Our target is a bacterial DUF493 domain-containing protein. The site we are looking at combines a long, proline-rich N-terminal loop, a set of strands with a neighbouring loop, and one side of a helix. It offers nonpolar patches interspersed with lysines.

Here is the target sequence: MNIDPFPKPFSCKEKPSIQYPCSWTYKVIGLNENALRQAIKTVTGDRNLLITRSHTSSGGKYCSLNVELVVEDDETRLKFYQHLKNHAAVKVVM

We started from this helical minibinder of 88 residues: SSEEEIDIAADYIVDLYREDPFEAGSLLMNLYLNADDLDKLAKIVARYLKKLGVPIKTIDKAIERAKKNNASKEFINFLKEVKKNVAN

Here is the predicted structure of the unmutated complex.
Amino acid sequence: MNIDPFPKPFSCKEKPSIQYPCSWTYKVIGLNENALRQAIKTVTGDRNLLITRSHTSSGGKYCSLNVELVVEDDETRLKFYQHLKNHAAVKVVM
Amino acid sequence: SSEEEIDIAADYIVDLYREDPFEAGSLLMNLYLNADDLDKLAKIVARYLKKLGVPIKTIDKAIERAKKNNASKEFINFLKEVKKNVAN
């Protein structure tokens, strides 16, 4: 069986710089969708955002949401990442 | 815990790969390009490879492909760290 675990486009010559402000999407993963939605609301406050369901967990092992919002700079982007990552309901942020 | 986080992240990438390998490739590239902790990402990718059941030779082929395609030294070193984590 020929499995390619690094399918295109996974290849990189140079890291591009991020041009701010920009729309950013976090993948927020945990065990309970309602708890994830509450965590996102707590972290992002009154920000305009779009929340959509992500890919379905085979066997119901996790819940996943996409959270999209405009971020102004590296500090803001990393702040949301860290606050989501550190929330008790959130197992993984990608 | 850190171990649980790595395992769940790897499960997500496996599920994405099985649904759409191109989307898994896109996710892996975005994770690499935007990572603030490449050591943790290497552990996640290594766990993903273990869950797929790929032999170490497959990682070696990926490293040689990256060199052939003139990937950056940093990216090639990242793949070597992934290989190191699969072996452990």
């Amino acid at each position: 069986m020929n499995i390619d675990p690094f399918p295109k486009p996974f290849s990189c010559k140079e890291k591009p710089s991020i041009q701010y402000p920009c729309s950013w999407t976090y993948k927020v993963i945990g065990l309970n969708e309602n708890a994830l939605r509450q965590a996102i609301k707590t972290v992002t406050g009154d920000r305009n955002l779009l929340i959509t369901r992500s890919h379905t967990s085979s066997g119901g092992k996790y819940c996943s949401l996409n959270v999209e919002l405009v971020v102004e700079d590296d500090e803001t982007r990393l702040k949301f990442y860290q606050h989501l990552k550190n929330h008790a309901a959130v197992k993984v942020v990608m | 815990s850190s171990e649980e986080e790595i395992d769940i992240a790897a499960d997500y990438i496996v599920d994405l790969y099985r649904e759409d390998p191109f989307e898994a490739g896109s996710l892996l590239m975005n994770l690499y390009l935007n990572a603030d902790d490449l050591d943790k990402l290497a552990k996640i990718v290594a766990r993903y490879l273990k869950k797929l059941g790929v032999p170490i030779k497959t990682i070696d082929k990926a490293i040689e492909r990256a060199k052939k395609n003139n990937a950056s030294k940093e990216f090639i070193n990242f793949l070597k760290e992934v290989k190191k984590n699969v072996a452990n």

All structures here were predicted, and every verdict on binding was computed from them, not measured. Each round tested substitutions in the working design, meaning the best binder so far.

## Round 1: Y17A

We began with Y17A in binder helix 1. The tyrosine lay against target I3, D4 and P7 and hydrogen-bonded to the D4 backbone. Predicted binding was essentially unchanged, so the starting design stayed. Alanine made no lasting contact, suggesting that this well-connected tyrosine was dispensable.

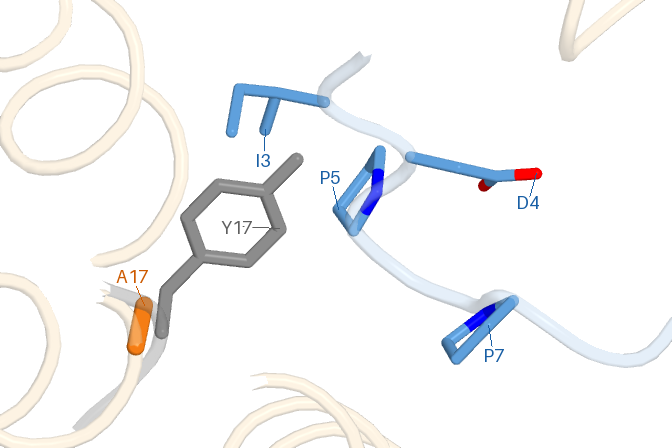
Y17A is shown near target I3, D4, P5 and P7, with the old side chain gray, the new one orange and target residues blue. Each close-up shows one of several predicted models, with close polar atoms joined by dashes; some don't hold up in repeat predictions, and the text doesn't count them.

## Round 2: D11W

Next came D11W, replacing a helix 1 aspartate that had no consistent target partner. The calculation strongly disfavored it. No reliable bound arrangement emerged, so the contacts could not tell us why.

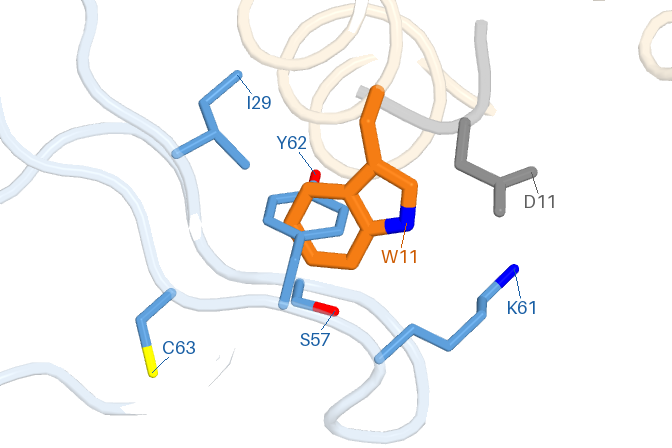
D11W is overlaid on the working design's pose, near target I29, S57 and Y62.

## Round 3: A9W/G25I

A9W/G25I enlarged two small binder residues. A9 in helix 1 grazed target V92 and M94, while G25 in helix 2 skimmed the target loop from P7 to F10. The pair ranked far lower and could not be placed with confidence. Crowding was a possible cause, but we could not assign it to either substitution.

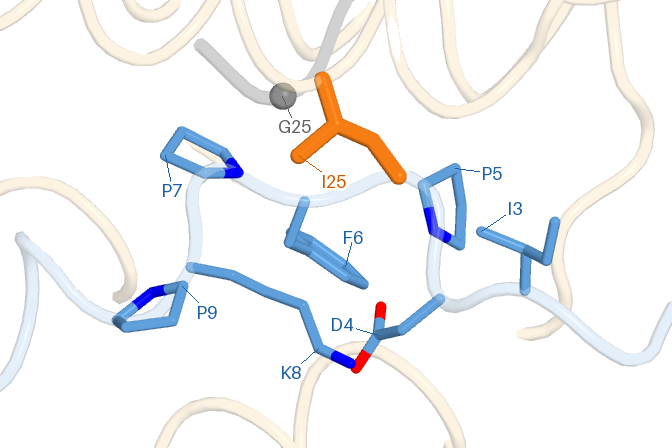
G25I appears beside the target loop from I3 to P9.

## Round 4: I8R

In helix 1, I8R replaced an isoleucine nestled against target I29, Y62 and V92. Predicted binding was sharply reduced, with no dependable complex. A charged arginine probably suited this nonpolar patch poorly.

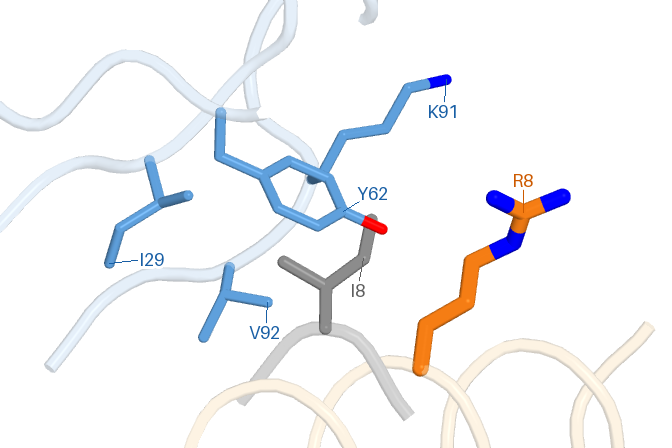
I8R is shown with target I29, Y62, K91 and V92.

## Round 5: D11F

With D11F we returned to the binder aspartate that lacked a regular contact. By the model, this variant was much less likely to bind, and its placement was uncertain. Two aromatics had now fared alike here, hinting that bulk or loss of the charge was costly.

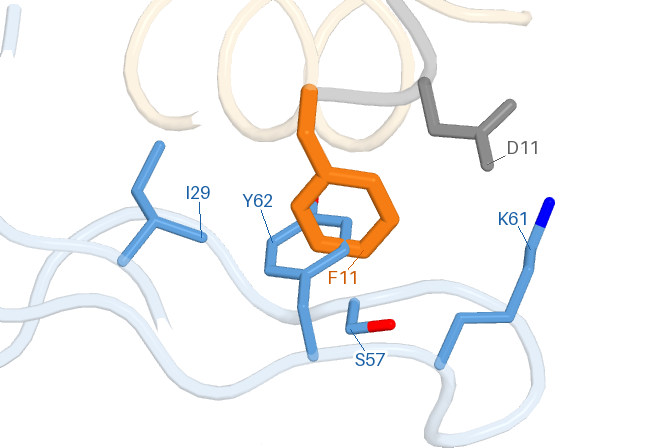
D11F is overlaid on the working design's pose, beside target I29, S57, K61 and Y62.

## Round 6: Y17G/F22E

Y17G/F22E removed two binder rings: Y17, which met target I3, D4 and P7, and F22 in helix 2, which rested on target K8 and P9. The combination was predicted to be neutral and was not kept. Neither new residue held a contact, but binder E23 gained a salt bridge to target K27, and binder I13 and Y32 reached target M94 and F10, respectively. Those gains may have offset the losses.

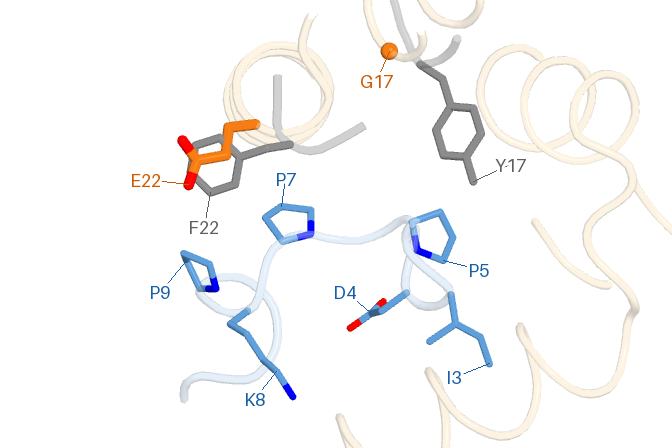
Y17G/F22E is shown along target I3, D4, P7, K8 and P9.

## Round 7: G25F

G25F put a ring where the binder's glycine had only brushed target P7 through F10. It ranked about level with the working design, which we retained. The phenylalanine settled against target P7, while binder Y17 lost its contacts with target D4 and P7. One ring may simply have stood in for another; evidently position 25 could accept some bulk.

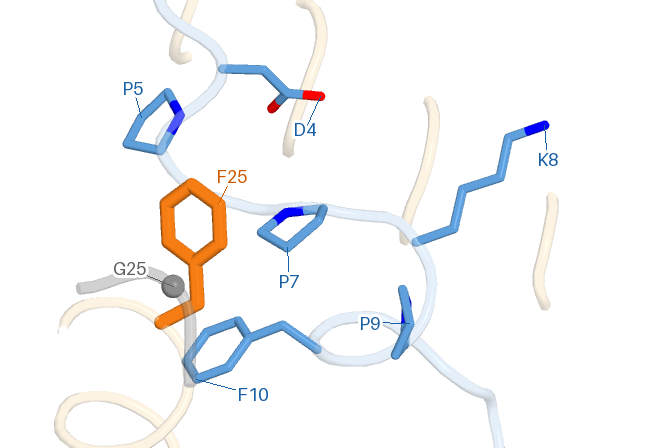
G25F appears with target D4, P5 and P7 through F10.

## Round 8: D11P

D11P placed proline in helix 1, at the aspartate with no settled partner. It was predicted to be strongly deleterious. The proline just reached target S57, and among other shifts, binder Y12 lost its hydrogen bond to target S54, and binder Y17 and P21 left target P7. Proline can distort a helix, though any such cost might have depended on the rest of this design.

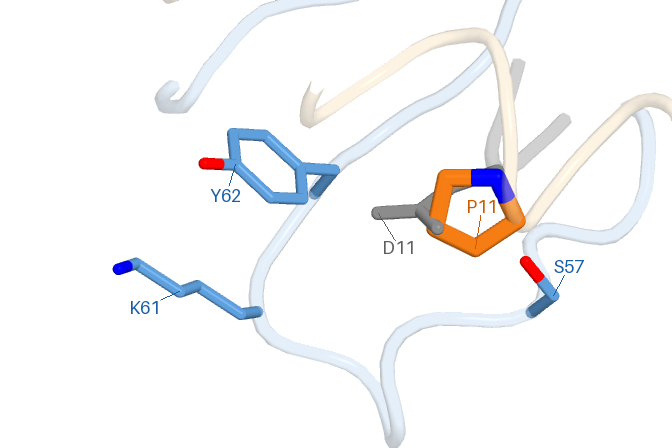
D11P is shown near target S57, K61 and Y62.

## Round 9: A9Y

A9Y enlarged the binder alanine that lightly touched target V92 and M94. Predicted binding was reduced. Yet the tyrosine lay along target V92, V93 and M94 and hydrogen-bonded to the V93 backbone. Meanwhile, binder E4 lost its salt bridge to target K91, so accommodating the ring may have cost more than its contacts returned.

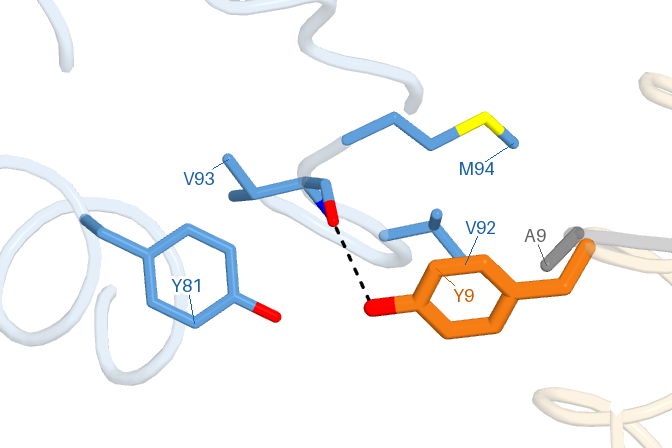
A9Y appears beside target Y81, V92, V93 and M94.

## Round 10: I8R/Y32F

I8R/Y32F changed the isoleucine on target I29, Y62 and V92, along with a helix 2 tyrosine that grazed target F10 and K15. The variant ranked far lower, without a trustworthy bound structure. I8R alone had done the same, so the arginine was probably enough, and we learned little about Y32F.

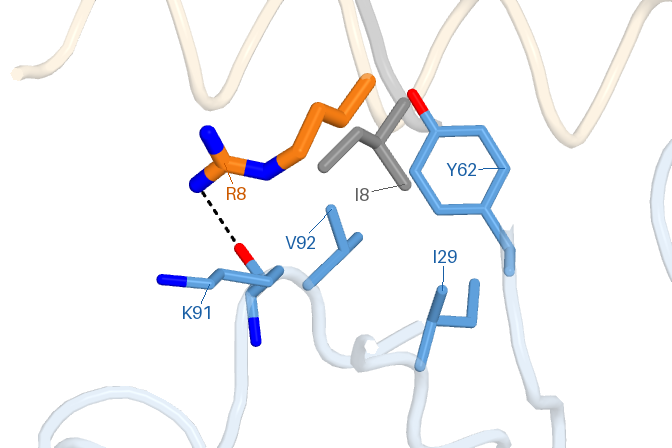
I8R is drawn among target I29, Y62, K91 and V92.

## Round 11: F22M/K40L

F22M/K40L altered two separate places. Binder F22 rested on target K8 and P9, and binder K40, in helix 3, sat near another positive charge, target K85. Predicted binding was greatly improved, and this became the working design.

The methionine kept contact with target K8, while the leucine only brushed target K85. With no added packing, relief of charge repulsion was the likeliest explanation, although neither substitution was tested alone.

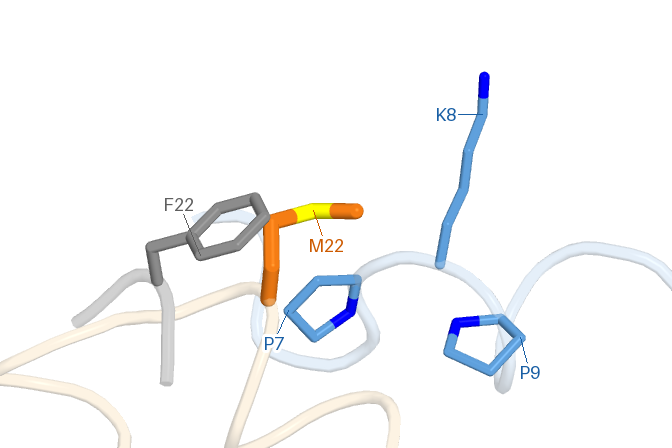
F22M is shown with target P7, K8 and P9.

## Round 12: M29V/N34V

M29V/N34V put two valines into helix 2. In the working design, M29 touched target P9, F10 and P16, while N34 met target W24 and Y81 and hydrogen-bonded to target R77. The calculation had no real preference, and the pair was set aside. The valines kept only target F10 and W24, respectively. New contacts from binder Y12 and D15 to target S57 and S58 may have compensated.

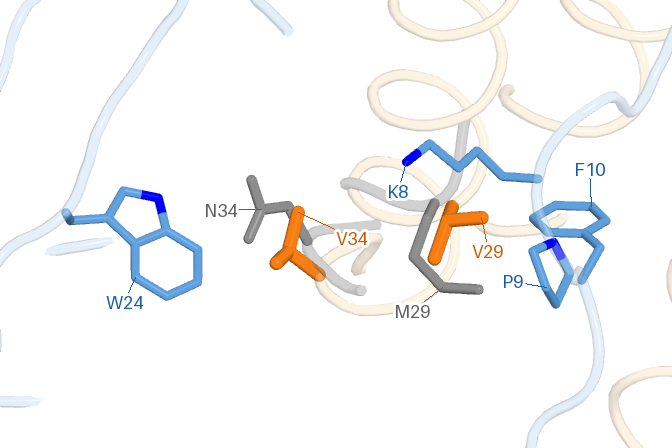
M29V/N34V appears near target P9, F10 and W24, with the earlier binder overlaid on the new pose.

## Round 13: D11P

D11P was now tried in the design carrying M22 and L40, where the aspartate lightly touched target S58. Predicted binding was about unchanged, and the proline was not adopted. It made no persistent contact. The same substitution had been very costly in round 8, so perhaps the revised interface tolerated it better, though the contacts did not show how.

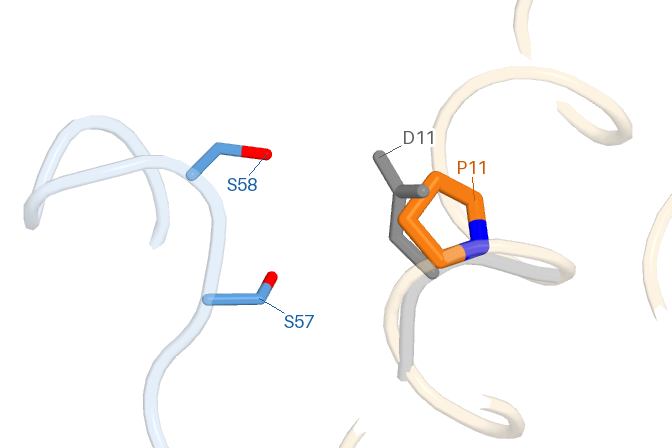
D11P is shown beside target S57 and S58.

## Round 14: N34R

N34R replaced the helix 2 asparagine that contacted target W24, Y81 and R77. The calculation favored it, and it joined F22M/K40L in the working design. Arginine lay against target W24 and hydrogen-bonded to the backbone of target T25. Its reach and hydrogen-bond donors probably suited this strand, offering something the valine in round 12 could not.

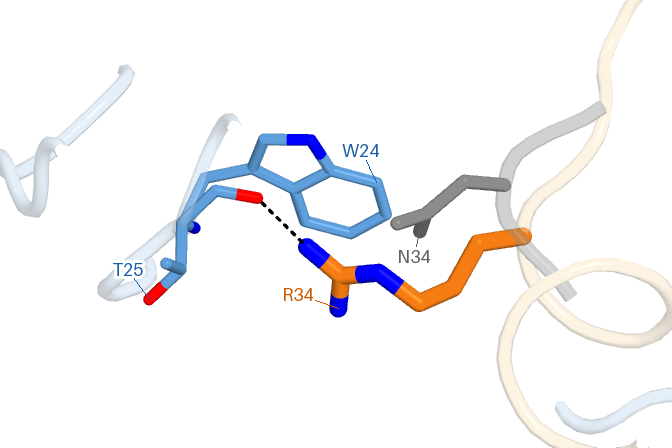
N34R appears with target W24 and T25, with the earlier binder overlaid on the new pose.

## Round 15: I8W/M29L

Then came I8W/M29L. At this stage, binder I8 sat against target Y62, K91 and V92, and binder M29 against target F10 and S11. The pair was predicted to be deleterious. Tryptophan kept the isoleucine's partners and added the target's L31, while leucine held target F10 but lost S11. An oversized ring or the lost loop contact could have been responsible.

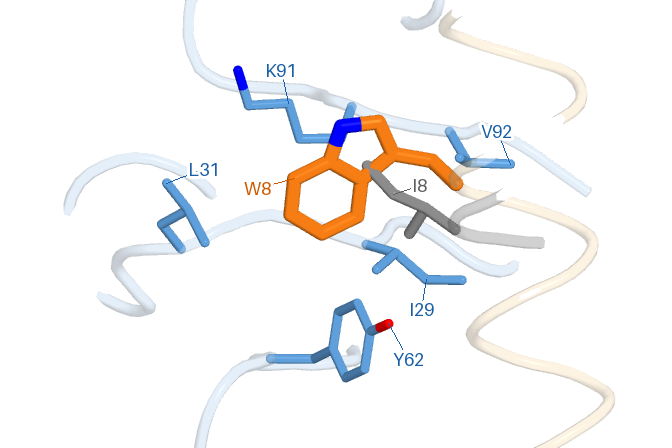
I8W is drawn among target I29, L31, Y62, K91 and V92.

## Round 16: L31P

L31P changed the binder's own L31, which leaned on target M94 from helix 2. The model judged this variant far less likely to bind. Proline still touched target M94, but binder L16, Y17 and P21 lost interactions with target H55, D4 and P7, respectively. Those distant losses suggested that a distorted helix had shifted the fit.

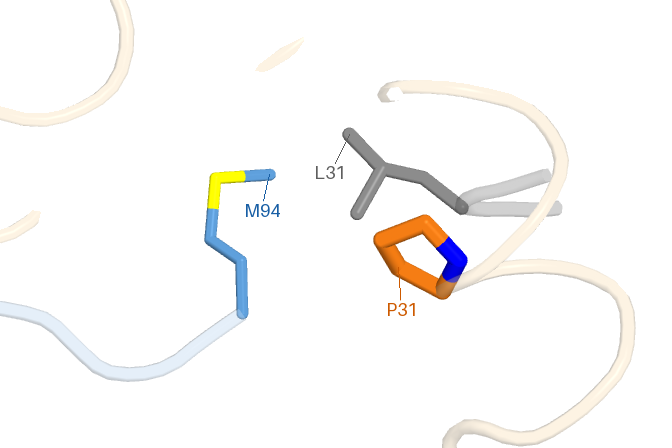
Binder L31P is shown with target M94.

## Round 17: N70G

N70G removed a side chain from a binder loop at the fringe of target K13. It was predicted to be neutral and was not carried forward. Glycine made the same glancing contact, so the asparagine probably contributed little.

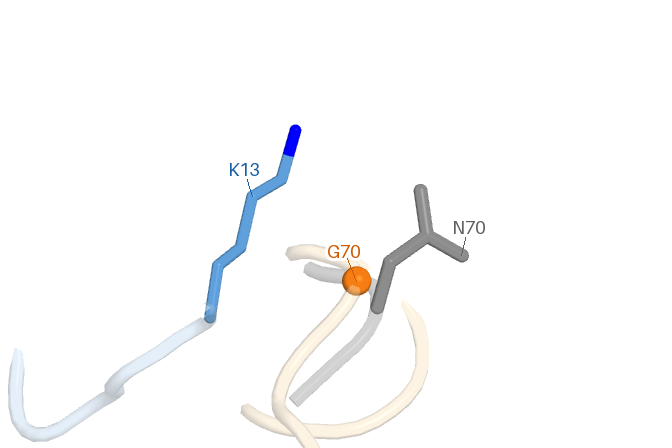
N70G appears beside target K13.

## Round 18: D11M/R34K

D11M/R34K replaced the aspartate skimming target S57 and S58, and the arginine engaging target W24 and the T25 backbone. Predicted binding was greatly reduced, and no convincing complex emerged. The earlier large side chains at binder position 11 made methionine a suspect, but lysine might also have lost the arginine's interactions.

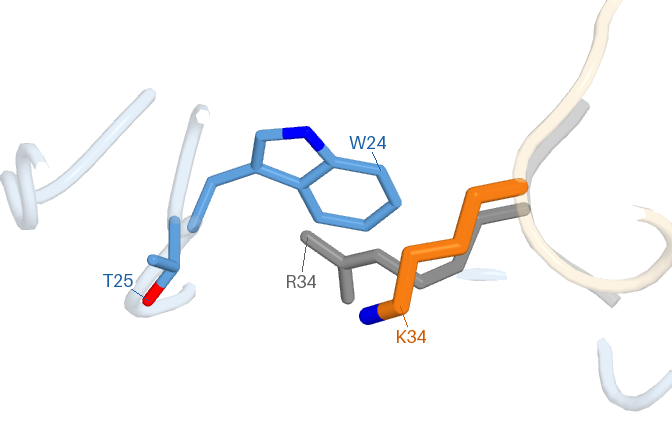
R34K is overlaid on the working design's pose, near target W24 and T25.

## What the target asks of a binder

The best design overall came from round 14. It carried F22M/K40L/N34R, ranked far higher than the start and had a confidently predicted interface.

Here is its sequence: SSEEEIDIAADYIVDLYREDPMEAGSLLMNLYLRADDLDLLAKIVARYLKKLGVPIKTIDKAIERAKKNNASKEFINFLKEVKKNVAN

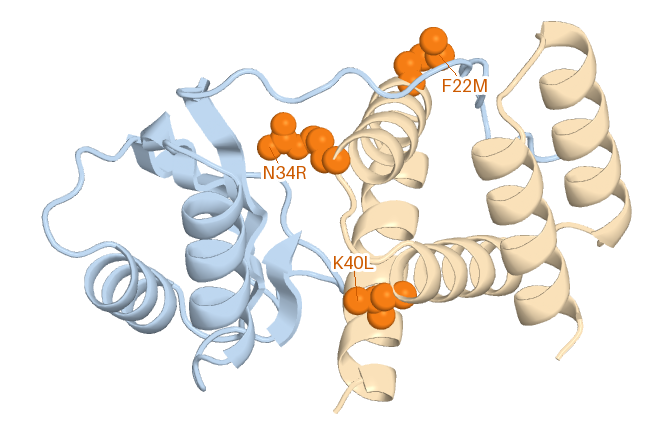
The whole final complex shows the target in pale blue, the binder in pale orange and the F22M/K40L/N34R side chains as orange spheres.

So what did the predictions favor? Against the target's strands, they favored nonpolar side chains of moderate size: binder I8 on target Y62 and V92, and binder L31 on target M94, with a small residue at position 9. Binder Y12 also lay across target K27, I29 and M94, while binder L28, L49 and F75 helped hold the loop around target P5, F6 and F10, though these four were never varied.

The predictions also favored arginine at binder position 34, reaching target W24 and the T25 backbone, and an uncharged residue at 40 near target K85, tested together with methionine at 22. Binder positions 17 and 70 tolerated smaller side chains, and 25 accepted phenylalanine.

What the calculation would have us avoid in the binder is arginine at 8, large rings at 9, bulky nonpolar residues at 11 and proline at 31. Tryptophan at 8 remained suspect, and proline at 11 was tolerated in only one of two backgrounds. Extra contacts alone did not raise a design's rank; they had to suit the local shape and charge.